Interviewer: The target is bacterial large ribosomal subunit protein uL24: MGMRIKKDDTVKVISGEYKGKIGKVLKTLPKEGKVIIEGVNFTKRHQRPTNQYREGGIIEREAPIYACKVMVVCPNCDKPTRVGHKKLESGEKVRVCKKCGEIIDKV

The starting nanobody, numbered sequentially, is: EVQLVESGGGLVQAGGSLRLSCVASGINIAGDSMAWYRQPPGNERDWVATIINRVTSYADSVKGRFTVSRDNAKNTLYLQMNSLEPEDTATYYCWDQTRNIWGQGTLVTVSS

In silico complex, binder last:
């Protein structure tokens, strides 16, 4: 399944140097099995107090981390969780929280 | 024109409580990932807490004593600090992680 972690999910880092931090997923890199998470693995090399984003801005400063190091935080029960999947009557696949059972995906 | 301004720091006795505020101007912080950091004298900045919507996370050293929150109507981030100890002495900074904007800091001194 290529649908465990999606852009705009809140995730919690569960292992490694950044364990315990939470952040919003900015981008997924499915081919590499990695994600870019706001405020995680951040370098401070380009801390310019300016309104200009000539070189791609702040978002490009977070380096990817392996998706296996994070868990999705369920937007319904606010807990880190594994995700399940189910298929709606429309044929659409959605993620479900394995702790509370609610659908995680937003319309 | 965009800035974060921390306030509420000061001198407090060990065991006491203090509430820090971080007021944003020129931006709306609703929906942003916000964090508190602190810099003890002579040391590097250490992470304290992060808030994203309703979800919070804390450094182990402050868990159970500190609470991060925000009031979107006032465009303000808060840090409630209880059971303060001398090792909590530091300059406290708020950070809008989404926009990479830091405040100038507010000093907290905890005396025994």
């Amino acid at each position: 399944m290529g649908m465990r972690i999606k852009k705009d999910d809140t995730v919690k880092v569960i292992s490694g140097e950044y364990k315990g931090k939470i952040g919003k997923v900015l981008k997924t890199l499915p081919k590499e099995g990695k994600v870019i998470i706001e405020g995680v693995n951040f370098t401070k090399r380009h801390q310019r107090p300016t309104n200009q984003y000539r070189e791609g801005g702040i978002i490009e400063r977070e380096a990817p981390i392996y998706a296996c190091k994070v868990m999705v935080v369920c937007p319904n029960c606010d807990k880190p969780t594994r995700v399940g999947h189910k298929k709606l009557e429309s044929g659409e696949k959605v993620r479900v929280c394995k702790k509370c059972g609610e659908i995680i995906d937003k319309v | 024109e965009v800035q974060l301004v921390e306030s509420g720091g000061g001198l407090v006795q060990a065991g006491g409580s203090l509430r820090l505020s971080c007021v944003a101007s020129g931006i709306n912080i609703a929906g942003d990932s916000m964090a508190w950091y602190r810099q003890p004298p002579g040391n590097e900045r250490d992470w304290v807490a992060t808030i994203i919507n309703r979800v919070t996370s804390y450094a182990d050293s402050v868990k159970g004593r500190f609470t991060v929150s925000r009031d979107n109507a006032k465009n303000t981030l808060y840090l409630q600090m209880n059971s303060l100890e001398p090792e909590d002495t530091a300059t406290y900074y708020c950070w809008d992680q989404t926009r990479n904007i830091w405040g100038q800091g507010t000093l907290v001194t905890v005396s025994s």

Designer: All structures and binding effects here are computed, and would need experiments to confirm them.

Interviewer: Binder R54, in CDR2, forms a salt bridge with target D78 and hydrogen-bonds to the backbone of P75. Is R54->F good or bad for binding?

Designer: Bad, with a far worse prediction. No reliable pose emerges, probably because phenylalanine supplies neither the charge nor the hydrogen bond.

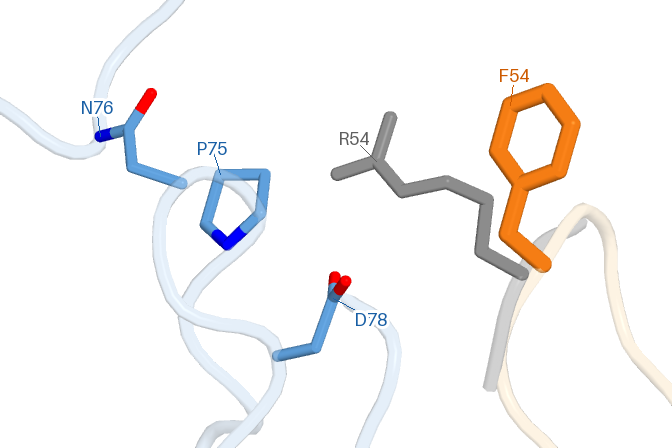
R54->F near target P75, N76 and D78, with the old side chain gray, the new one orange and target residues blue. Only one of the repeated predictions is pictured each time, with dashes for its possible hydrogen bonds; only those that persist from model to model count as bonds in the text.

Interviewer: Binder S33, in CDR1, hydrogen-bonds to target E38, while S57, in CDR2, bonds to target G20's backbone and rests against I22. Are S33->K and S57->L favourable together?

Designer: They look strongly unfavourable. The binding mode becomes uncertain, perhaps because longer side chains displace both hydroxyls, though either mutation could be responsible.

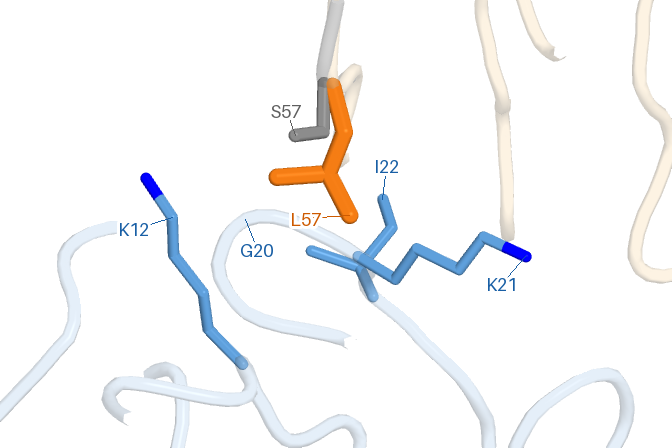
S57->L beside target K12, G20, K21 and I22.

Interviewer: Could S33->E with V55->A weaken the interaction? Besides S33's bond to E38, this involves a CDR2 valine lying against target I22, V73 and D78.

Designer: Yes, they are predicted to weaken it greatly, leaving no dependable pose. Glutamate may repel E38, and alanine may leave a hydrophobic gap.

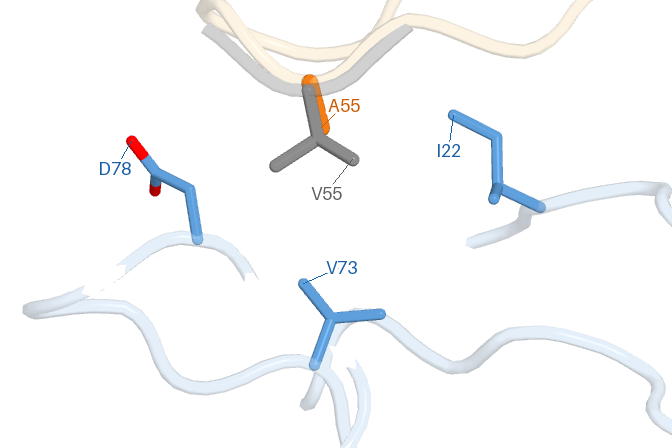
V55->A beside target I22, V73 and D78.

Interviewer: Do S33->D and S57->A, at the serines bonding to target E38 and G20, compromise recognition?

Designer: Yes, predicted recognition suffers badly, and the new contacts are unclear. Aspartate may repel E38, while alanine has no hydroxyl to offer G20.

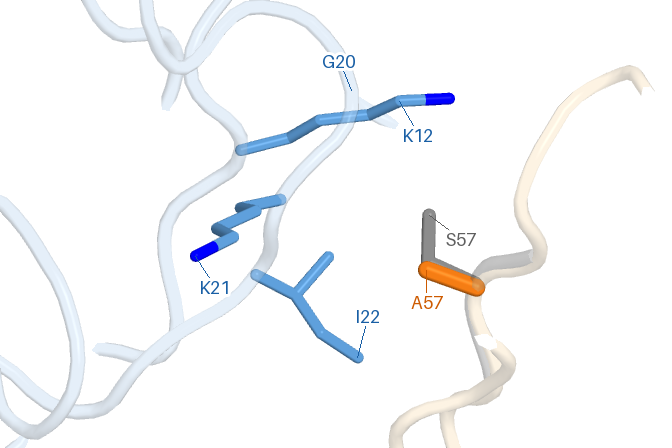
S57->A near target G20, K21 and I22.

Interviewer: Binder T56, in CDR2, grazes target I22, and T98, in CDR3, hydrogen-bonds to E38. Does T56->D with T98->I help or hurt?

Designer: It hurts the prediction severely, and the nanobody cannot be placed reliably. Isoleucine may be too bulky or nonpolar beside E38, but the aspartate could also contribute.

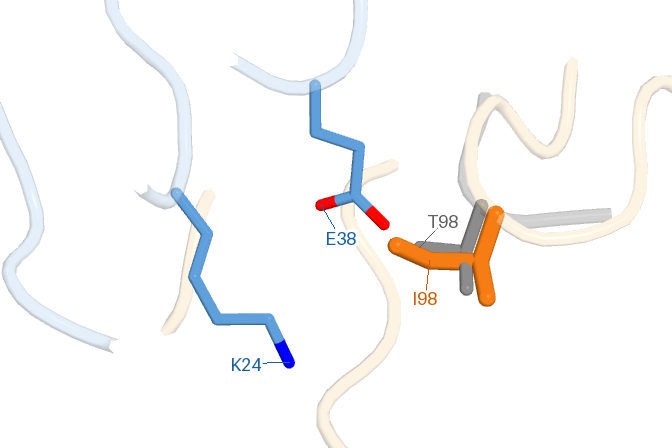
T98->I near target K24 and E38.

Interviewer: Would S57->H with N100->Y improve on the working design? S57 contacts target G20 and I22, while N100, in CDR3, brushes H46, I58 and R61.

Designer: No, the prediction is a large step backward, without a trustworthy pose. Either new ring might crowd the interface.

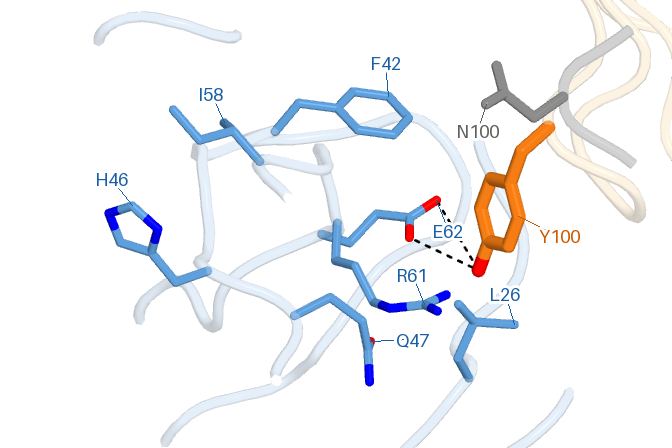
N100->Y with target residues including F42, H46, I58 and R61.

Interviewer: Is T98->Y alone good or bad, given the threonine's bond to target E38?

Designer: Bad, by a wide predicted margin. No clear pose remains. Tyrosine carries its hydroxyl much farther out, so this and the isoleucine mutant suggest limited room.

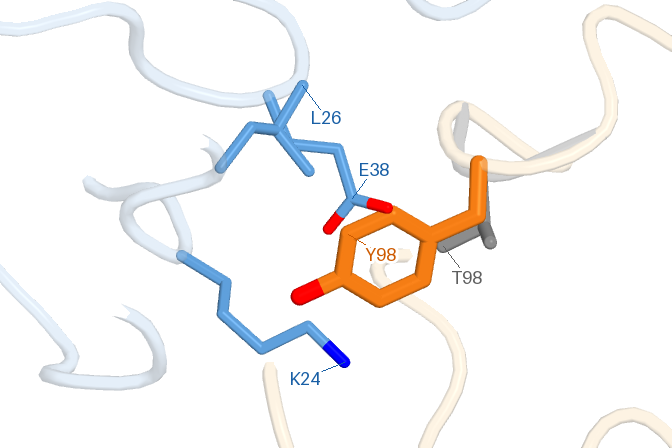
T98->Y near target K24, L26 and E38.

Interviewer: Is S57->N alone favourable, at the contact with target G20 and I22?

Designer: It is computed to be highly unfavourable, with no settled placement. Even a polar replacement fares poorly, suggesting that the backbone bond needs serine's short reach.

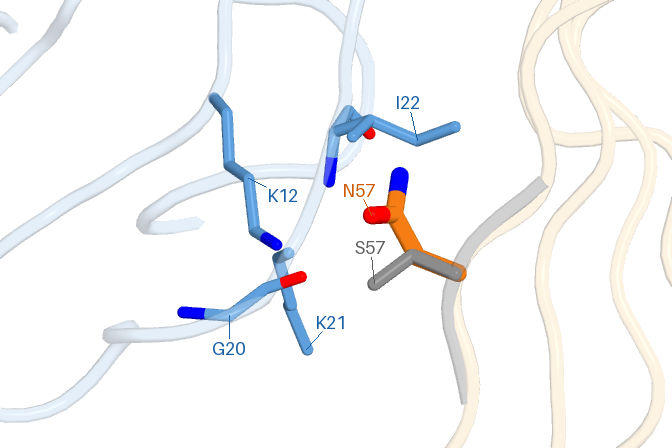
S57->N beside target K12, G20, K21 and I22.

Interviewer: Could T98->S weaken the interaction? It removes a methyl group from the threonine bonding to target E38.

Designer: Unlikely; it is predicted to strengthen it, and this mutant replaces the starting sequence as the working design. The pose shifts, and S98 only skims E38. A smaller residue may let the loop settle differently, although that contact doesn't explain the gain.

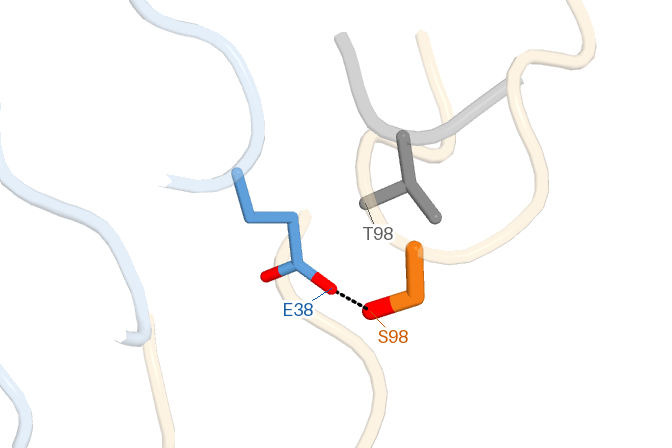
T98->S beside target E38.

Interviewer: In CDR2, T50 rests on target I22, and I52 on T10, I22 and G23. Do T50->A and I52->W compromise recognition?

Designer: Yes, modelled recognition falls sharply, and no convincing pose appears. Alanine may lose packing against I22, or tryptophan may not fit.

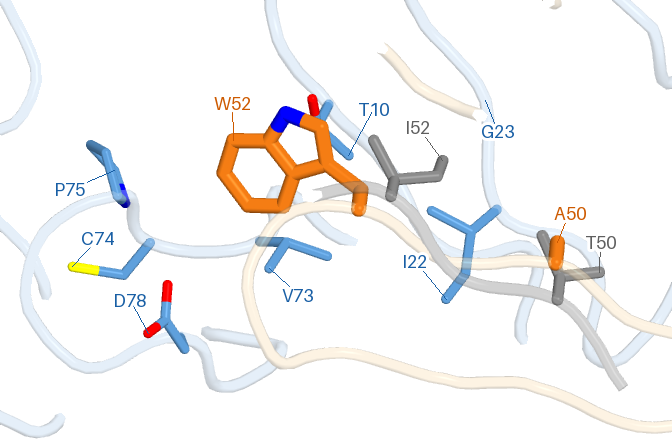
T50->A and I52->W with target residues including T10, I22 and G23.

Interviewer: Does T50->W with R99->D help or hurt? T50 meets target I22, while R99, in CDR3, has no stable target contact.

Designer: It is expected to hurt considerably. The placement is unresolved, but tryptophan could crowd I22, and the charge reversal could disturb CDR3.

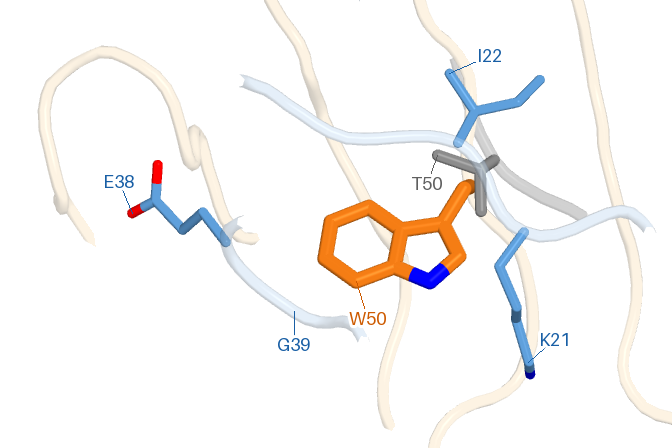
T50->W near target K21, I22, E38 and G39.

Interviewer: Binder I101, in CDR3, makes no lasting target contact. Is I101->L an improvement?

Designer: No, the predictions are roughly equal, so the working design keeps I101. Leucine finds no consistent partner either, which probably explains the indifference.

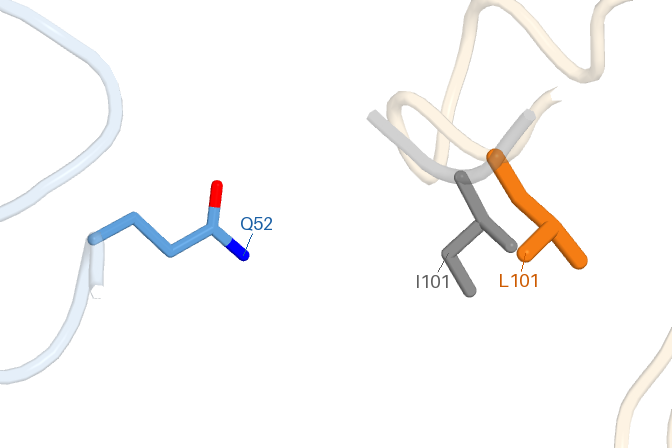
I101->L with target Q52.

Interviewer: Binder I52 lies against target T10, I22 and G23, and Q97, in CDR3, against E38 and G39. Good or bad: I52->V with Q97->A?

Designer: Good, according to the prediction, and both enter the working design. V52 keeps T10 and I22, while A97 only lightly touches target E38, G39, F42 and E62. Binder N100 now sits against F42. Trimming may allow a better fit, but neither mutation can be credited alone.

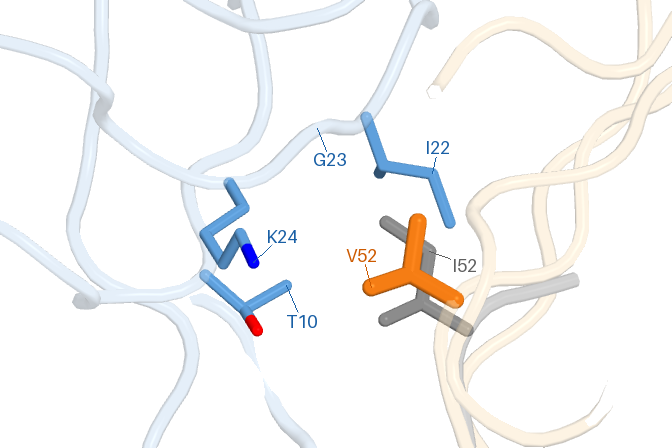
I52->V beside target T10, I22, G23 and K24.

Interviewer: With binder T50 against target I22 and N100 against F42, are T50->A and N100->D favourable?

Designer: They look very unfavourable, and the pose becomes unreliable. Both mutants containing T50->A fare badly, hinting at lost packing, though a charge beside F42 could also be costly.

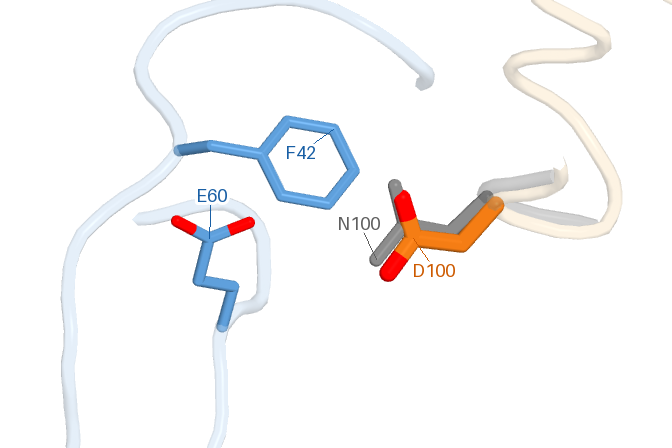
N100->D near target F42 and E60.

Interviewer: Binder R54 holds target P75 and D78, and W95, in CDR3, lies against G39 and F42. Could R54->P with W95->Y weaken binding?

Designer: Yes, a large loss is predicted, with no credible pose. Proline removes the salt bridge and may distort CDR2, while tyrosine may cover F42 less well.

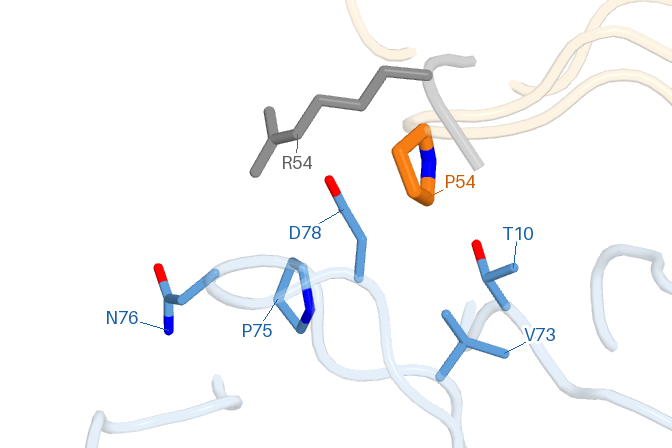
R54->P near target V73, P75, N76 and D78.

Interviewer: Neither N53 nor Y58, in CDR2, consistently touches the target. Do N53->R and Y58->S compromise recognition?

Designer: No, predicted recognition improves, and the working design takes both. R53 hydrogen-bonds to target T10 and the backbone of D8, V52 regains G23, and S58 has no steady partner. Arginine's reach plausibly explains the gain, though its effect is not isolated.

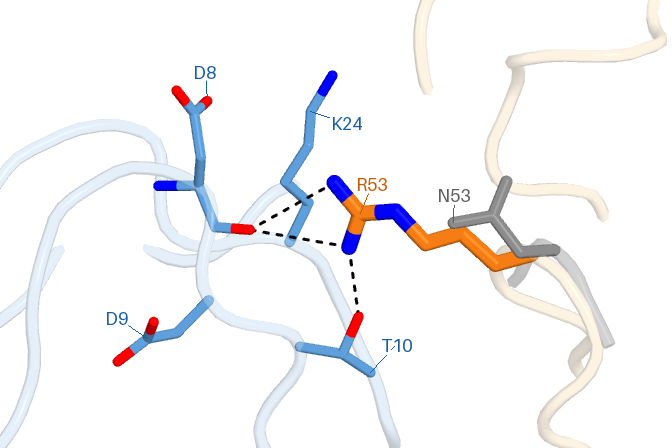
N53->R near target D8, D9, T10 and K24.

Interviewer: Which design is best overall?

Designer: The one combining I52->V, N53->R, Y58->S, Q97->A and T98->S. It is predicted to be far better than the start, with a confidently modelled interface in which S98 hydrogen-bonds to target E38. Its sequence is: EVQLVESGGGLVQAGGSLRLSCVASGINIAGDSMAWYRQPPGNERDWVATIVRRVTSSADSVKGRFTVSRDNAKNTLYLQMNSLEPEDTATYYCWDASRNIWGQGTLVTVSS

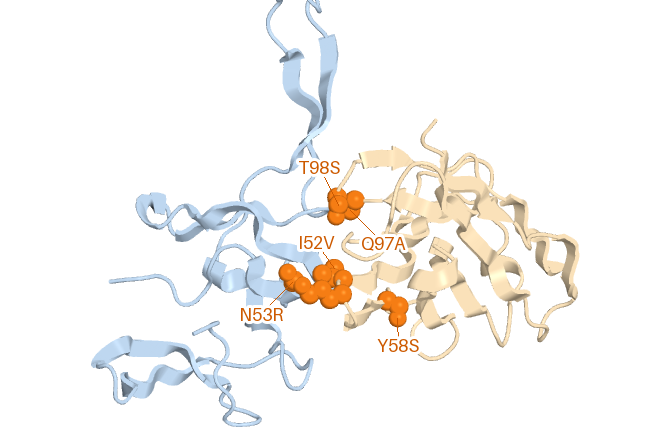
The final complex, with the target pale blue, the binder pale orange and mutated side chains as orange spheres.

Interviewer: What does this target want from a binder?

Designer: The predictions favour compact side chains around target I22, supplied by binder T50, V52 and V55, with serine at 57 bonding to G20's backbone. Arginines suit position 54, facing target P75 and D78, and apparently 53, reaching D8 and T10. Target E38 pairs with small hydroxyl residues at binder positions 33 and 98, while F42 is covered by binder W95 and N100. Framework Y37 bonds to target K21 and W47 rests on G20 and K21, though no mutant tests either.

The predictions argue against removing R54's charge, replacing S57 or adding bulk at 98. Charges at 33 and tryptophan at 50 or 52 also look risky, although that evidence comes only from paired mutations.